A valine on a β-strand, offering both its backbone for hydrogen bonds and its side chain for packing, lay at the centre of the site on this target, a Fur family transcriptional regulator from Xenophilus. The starting design, a 76-residue minibinder, paired its first strand with that target strand and rested its second against a neighbouring helix.

Target sequence: MTPQPASPLLERLRRAGLRPTAARLGILQVFAAAPQEALCAEEVFRRALRQGAPGSLGTVYRTVYQLEARGLLLGETAADGMARYRLTPEGPAACPPLRLRCPSSGRLLELADAPLKERLVAVARREGVDLRGMALVIAPVDEAPGLAR

Starting binder sequence: GERLNFALVLLRRDRGELRMRVYRLESDDPTTIWEIRNGERRPFATILERRREGDAIVLRFRARDGRLFTAVLEPQ

Modelled complex:
Amino acid sequence: MTPQPASPLLERLRRAGLRPTAARLGILQVFAAAPQEALCAEEVFRRALRQGAPGSLGTVYRTVYQLEARGLLLGETAADGMARYRLTPEGPAACPPLRLRCPSSGRLLELADAPLKERLVAVARREGVDLRGMALVIAPVDEAPGLAR
Amino acid sequence: GERLNFALVLLRRDRGELRMRVYRLESDDPTTIWEIRNGERRPFATILERRREGDAIVLRFRARDGRLFTAVLEPQ
């Protein structure tokens, strides 16, 4: 698996209003090489060292906080209470799968409908909602007044 | 408690047209679901039930308009 080239990560940093320091790029490259793993700061530090990136664990903590604050990383707390992070998805992978749960059987039905996904992304953008990395709960609502507000 | 984040997508057919409302929601306590918008957080719904079923978390909650929802949140 080839790591993501640095120029897309550079552009993500610029869009987020962050200068592309060696620490920020190096840490993002660690996450880009493992896009489906949630990593704690110590794991990020160990991997960054193997890649030859300069810095200390303290730098990793501060940089991870900065990147999460700007939406480049998604934070979660594992069952052991430790904070873990992963790279926020972009592009077509940013829209989570569209799934409906059958009320009678409990089975999931996945919707592979590109126009519906495009419409959802457009609505989310208009509403100021970032869907990246989110689980989706889809609920049909018939003719009733919508949720006010 | 375990922090949950999910997006609620309401689908409604209005005069043959599909309409959507999308909310970014968070639950970090046993009673309240919060809406996150533009970095601000406000109450959205009251949790009626929160339980684990296998690897999934099941929430039943009542929105402010009285409507009931069930969310099943599976690991991503």
């Amino acid at each position: 698996m080839t790591p993501q080239p640095a120029s897309p990560l550079l552009e993500r940093l610029r869009r987020a209003g962050l200068r592309p320091t060696a620490a920020r790029l190096g840490i993002l490259q660690v996450f880009a090489a493992a896009p489906q793993e949630a990593l704690c700061a110590e794991e990020v530090f160990r991997r960054a060292l193997r890649q030859g990136a300069p810095g200390s664990l303290g730098t990793v903590y501060r940089t991870v906080y900065q990147l999460e604050a700007r939406g480049l990383l998604l934070g979660e707390t594992a069952a052991d209470g430790m904070a873990r992070y992963r790279l926020t998805p972009e592009g077509p992978a940013a829209c989570p799968p569209l799934r409906l749960r059958c009320p009678s059987s409990g089975r999931l039905l996945e919707l592979a409908d590109a126009p519906l996904k495009e419409r959802l992304v457009a609505v989310a953008r208009r509403e100021g909602v970032d869907l990246r990395g989110m689980a989706l709960v889809i609920a049909p609502v018939d003719e009733a007044p919508g949720l006010a507000r | 408690g375990e922090r949950l984040n999910f997006a609620l997508v309401l689908l409604r057919r209005d005069r043959g047209e599909l309409r959507m409302r999308v909310y970014r929601l968070e639950s970090d306590d046993p009673t309240t679901i919060w809406e996150i918008r533009n970095g601000e957080r406000r109450p959205f719904a009251t949790i009626l039930e929160r339980r684990r079923e296998g690897d999934a978390i099941v929430l039943r909650f009542r929105a402010r308009d009285g409507r009931l929802f069930t969310a099943v949140l599976e690991p991503q």

All complex structures were predicted, and every effect on binding was assessed from those models, with nothing measured by experiment. Each mutant was compared with the parent, meaning the best design up to that point.

## M20Y

M20, on the binder's second strand, lay against the target's helix residues L116, L120 and V123. With tyrosine in its place, the mutant ranked worse, and the parent was kept. No reliable binding pose emerged. A likely difficulty was the tyrosine hydroxyl, which would find no hydrogen-bond partner among these nonpolar side chains.

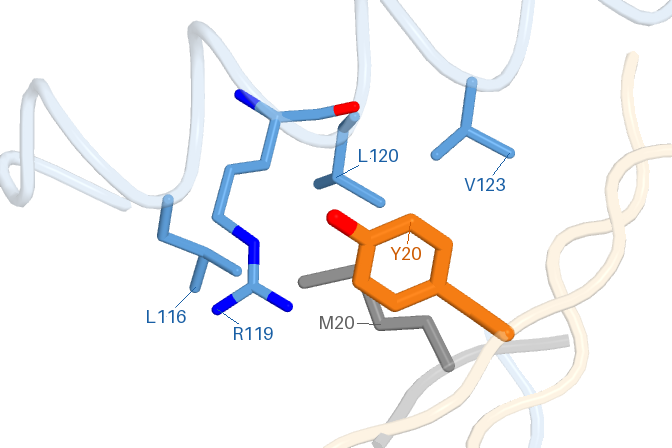
M20Y beside target L116, R119, L120 and V123, with the old side chain in gray, the new one in orange and the target's residues in blue. In every panel, a dashed line is a polar contact in that particular model; the text follows the consensus of the predictions, so the two can differ.

## V22Y

Further along the same strand, tyrosine replaced binder V22, which touched target V129. The result ranked below the parent, and the complex could not be modelled with confidence. A large ring may not have fitted where the target's helix gave way to a loop.

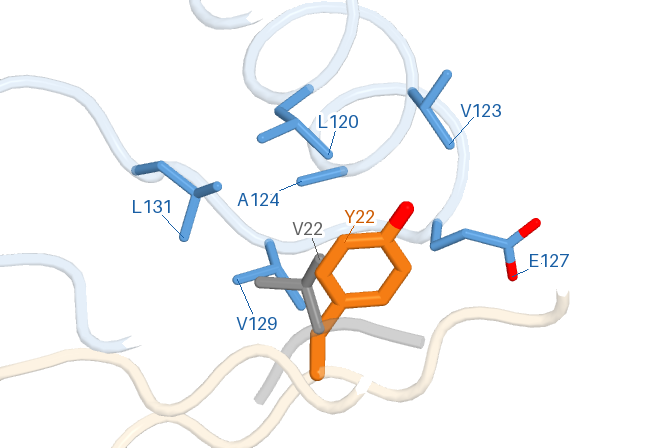
V22Y with target L120, V123, A124, E127, V129 and L131.

## R64F

Binder loop residue R64 sat near target R149, one positive charge beside another. Changing it to phenylalanine left the ranking about the same, so the parent stayed. F64 found no lasting partner, binder L10 and F44 lost their packing against target L147, and binder R21 lost its salt bridge to target E127. These losses may have offset any relief from repulsion.

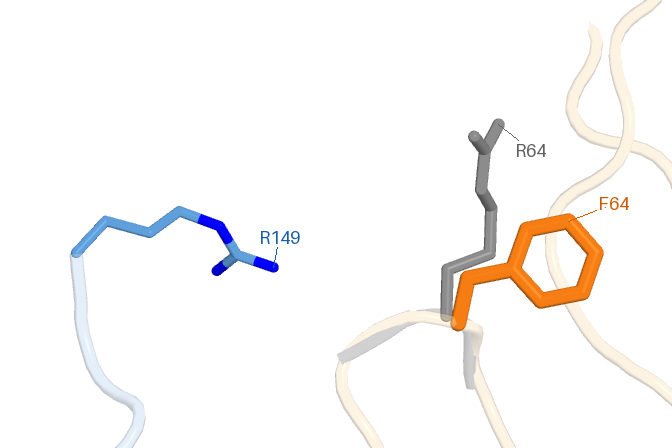
R64F and target R149.

## V9L

Leucine was substituted for V9, a first-strand binder residue that nestled against target L120 and I138 while its backbone hydrogen-bonded to V137 and A139. This mutant ranked worse and was dropped. Its placement on the target was uncertain, perhaps because the space between the paired strands and the helix could not take a larger side chain.

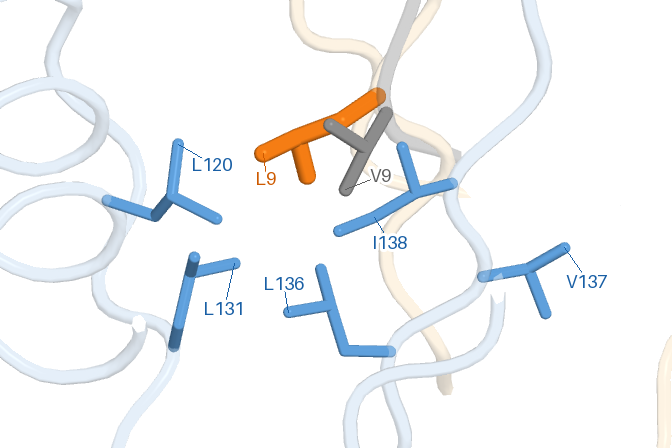
V9L among target L120, L131, L136, V137 and I138.

## R13N

Binder R13, also on the first strand, only grazed target V141. Asparagine here ranked far worse than the parent and yielded no dependable pose. So faint a contact did not explain so large a drop. One possibility is that asparagine, a poor strand former, unsettled the pairing strand.

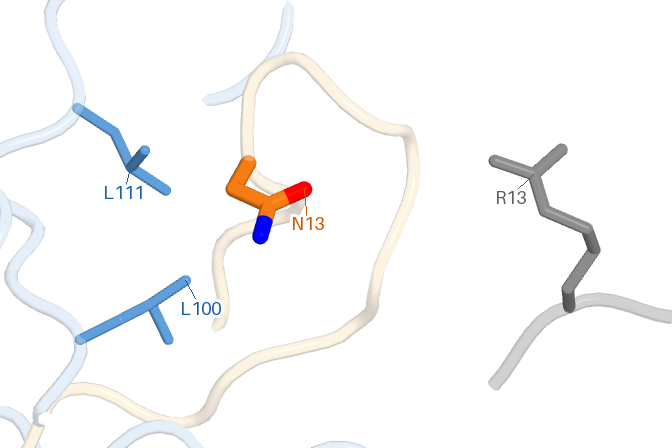
R13N, with the mutant laid onto the parent's pose, shown with target L100 and L111.

## R12E

This substitution reversed the charge of binder R12, which brushed target V141, E143 and A144. It ranked worse, leaving the parent in place. The prediction did not settle on a trustworthy arrangement, though repulsion between the new glutamate and target E143 was a plausible cause of the decline.

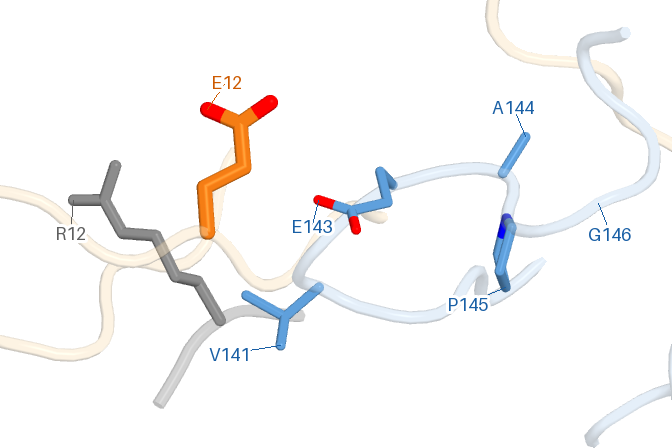
R12E near target V141, E143, A144, P145 and G146.

## F6L

The ring of binder F6 covered A135 and V137 on the target's strand. Exchanging it for leucine produced a worse-ranked mutant with no well-defined pose. Leucine remained hydrophobic, but it probably could not cover these small side chains as fully as a broad, flat ring did.

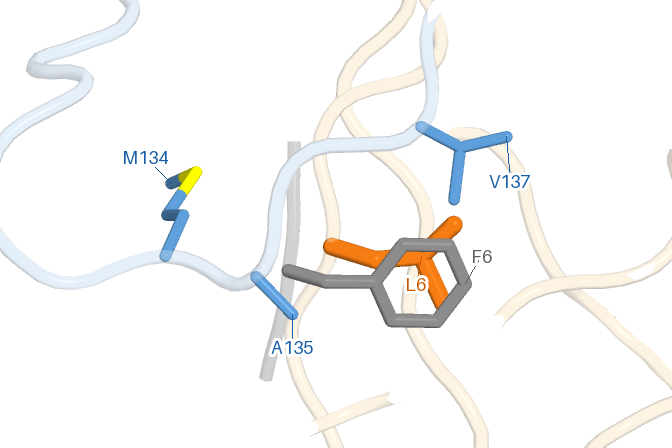
F6L alongside target M134, A135 and V137.

## M20L

Leucine took the place of binder M20, facing target L116, L120 and V123. The mutant ranked worse than the parent, and its docking was too doubtful to interpret. Leucine is shorter than methionine and branched, so it may have matched the contour of this helix face poorly.

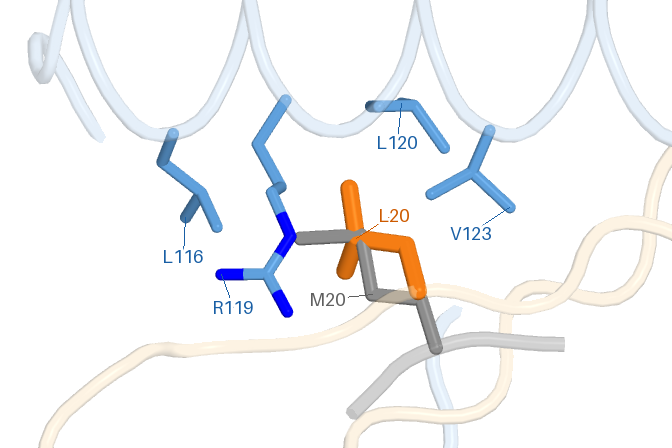
M20L, with the mutant superimposed on the parent's pose, beside target L116, R119, L120 and V123.

## M20F

Binder M20, with its contacts to target L116, L120 and V123, was next changed to phenylalanine. This mutant ranked better and became the parent. F20 retained those contacts and also lay against target R119, while binder A63 lost touch with target L147. The ring seemed to supply reach and surface that leucine lacked, without tyrosine's polar hydroxyl.

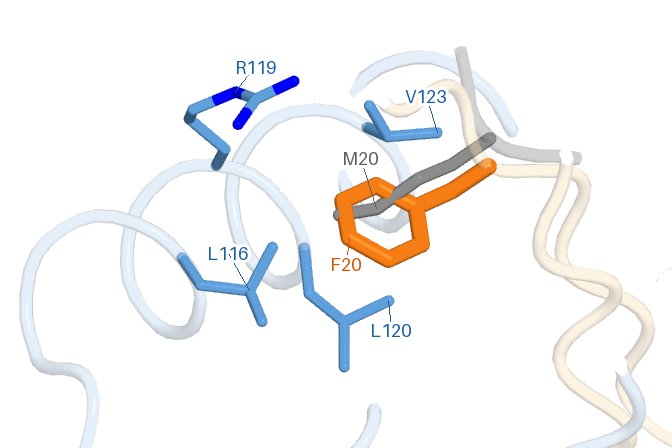
M20F beside target L116, R119, L120 and V123.

## R3H

Near the start of the first strand, binder R3 formed a salt bridge with target E68. A histidine there ranked worse and was not retained. H3 made no consistent contact with the target, presumably because a shorter, mostly uncharged side chain could not sustain the ion pair.

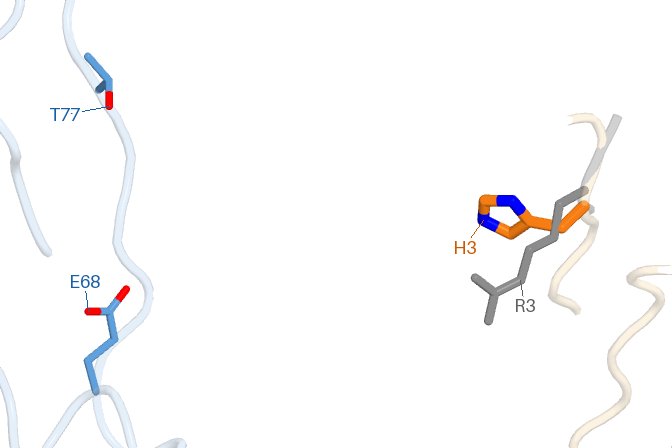
R3H with target E68 and T77.

## A7V

Valine replaced binder A7, which had engaged the target through backbone hydrogen bonds to A135 and V137. The mutant ranked better, making A7V+M20F the parent. V7 preserved those bonds and added side-chain packing against target V129, L131, M134 and L136. Elsewhere, binder R3 gained a backbone hydrogen bond with target T77, and binder V22 came to rest against target E127. Valine probably filled a hydrophobic hollow that alanine had left open, and its preference for strands may also have helped.

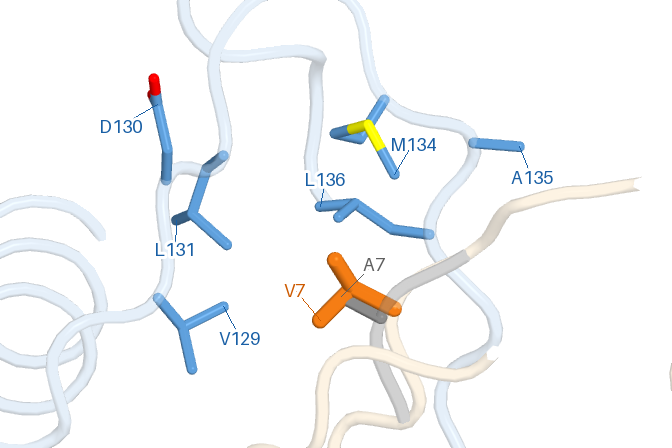
A7V among target V129, D130, L131, M134, A135 and L136.

## R37Q

On the binder's third strand, R37 made a salt bridge to target E127. The glutamine mutant ranked roughly level with the parent, which was kept. Q37 had no persistent target contact, suggesting that the bridge had contributed little, as is common for ion pairs exposed to water.

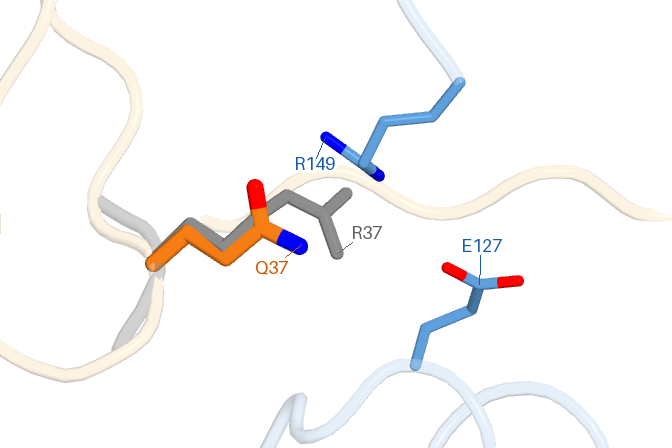
R37Q with target E127 and R149.

## V9I

Isoleucine added a methyl group to binder V9, which contacted target L120 and I138 and paired with the backbone of V137 and A139. The mutant ranked far worse. I9 kept the same local contacts, but the backbone bond from binder R3 to target T77 disappeared, as did the packing of binder V22 against target E127. Taken with V9L, this suggested a tight space where extra bulk shifted the binder enough to disturb contacts elsewhere.

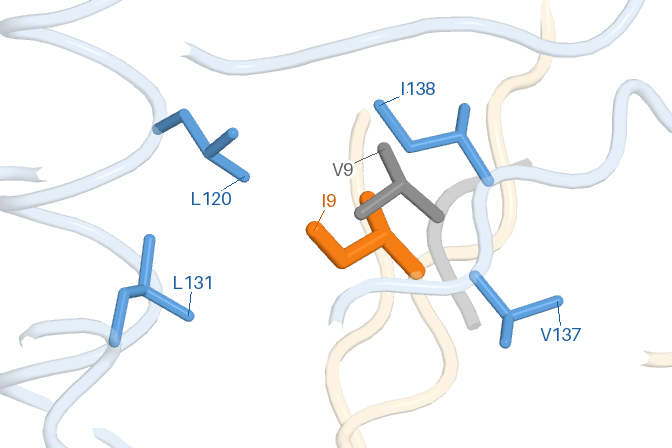
V9I among target L120, L131, V137 and I138.

## R3L

In this parent, binder R3 formed a salt bridge with target E68, hydrogen-bonded to the backbone of G75 and paired backbone to backbone with T77. Substituting leucine gave a far worse ranking, and no convincing pose was found. Like histidine, leucine lacked arginine's reach and dependable charge, which probably helped secure this end of the strand.

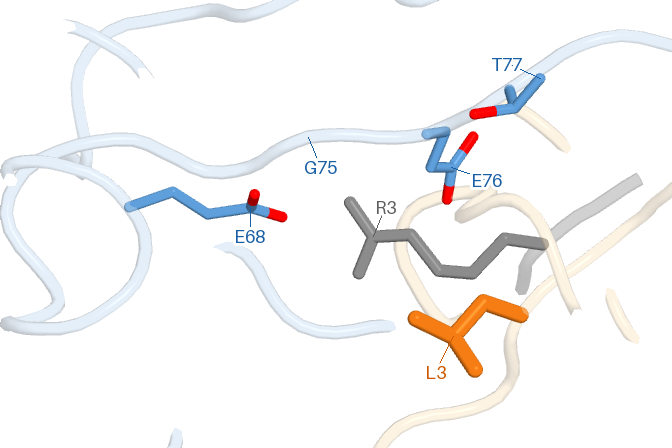
R3L, with the mutant laid onto the parent's pose, near target E68, G75, E76 and T77.

## L11E

Glutamate was introduced at binder L11, which leaned on target I138 and shared backbone hydrogen bonds with A139 and V141. This design ranked far below the parent and could not be placed reliably on the target. Putting a charge against isoleucine likely sacrificed hydrophobic packing and made the side chain costly to bury.

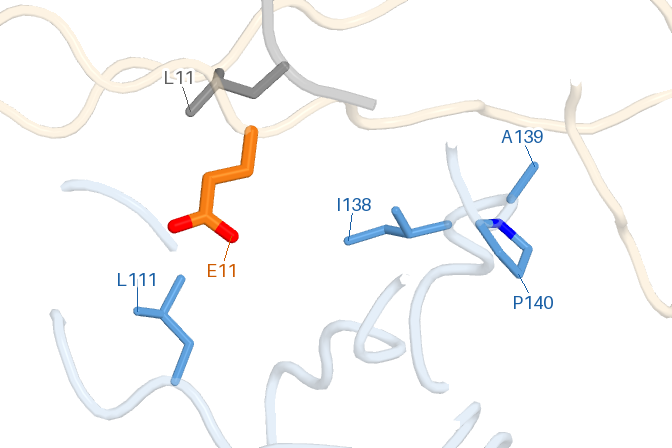
L11E with target L111, I138, A139 and P140.

## Q76W

The binder's C-terminal residue, Q76, had no stable contact with the target. With tryptophan there, the mutant ranked far better and was adopted. W76 lay against target A38, L74, G75, E76, Y85 and R86, and its backbone hydrogen-bonded to target E76. Binder L4 also gained packing against E76. The large indole ring appeared to provide an additional anchor on a patch that glutamine had left unused.

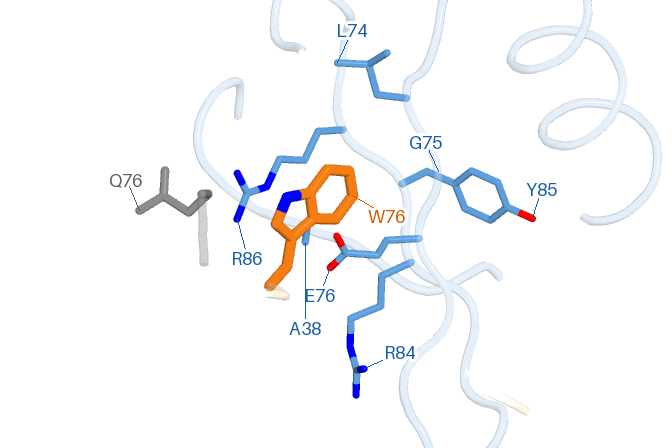
Q76W, with the old binder laid onto the new pose, among target A38, L74, G75, E76, R84, Y85 and R86.

## The resulting design

The best design overall carried A7V+M20F+Q76W. It ranked far better than the starting binder, and its interface was predicted with confidence.

Final binder sequence: GERLNFVLVLLRRDRGELRFRVYRLESDDPTTIWEIRNGERRPFATILERRREGDAIVLRFRARDGRLFTAVLEPW

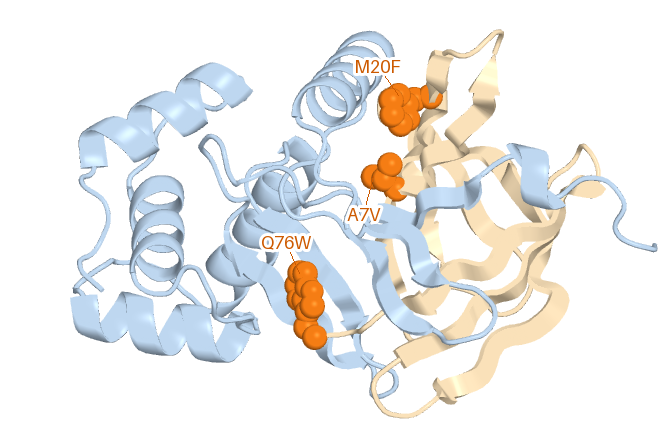
The whole final complex, with the target in pale blue, the binder in pale orange and the side chains changed by A7V+M20F+Q76W as orange spheres.

The predictions favored a binder whose first strand paired with the target's backbone from A135 to V141 and carried closely fitted hydrophobic side chains. Among the residues tried, that meant phenylalanine at binder position 6, valine at 7 and 9, and leucine at 11. Against the target's helix, they favored phenylalanine at 20 and a compact valine at 22. Near the binder's termini, they favored arginine at 3, within reach of target E68, and tryptophan at 76, on the patch around target L74 and Y85.

The models disfavored enlarging binder position 9 even slightly, placing tyrosine at 20 or 22, using leucine at 6 or 20, and introducing glutamate at 11 or 12. Replacing R3, or putting asparagine at 13, was also penalized, whereas the arginines at 37 and 64 could each be exchanged with little effect. Every gain in predicted binding came from a larger hydrophobic side chain at a position where the target appeared to have room for it.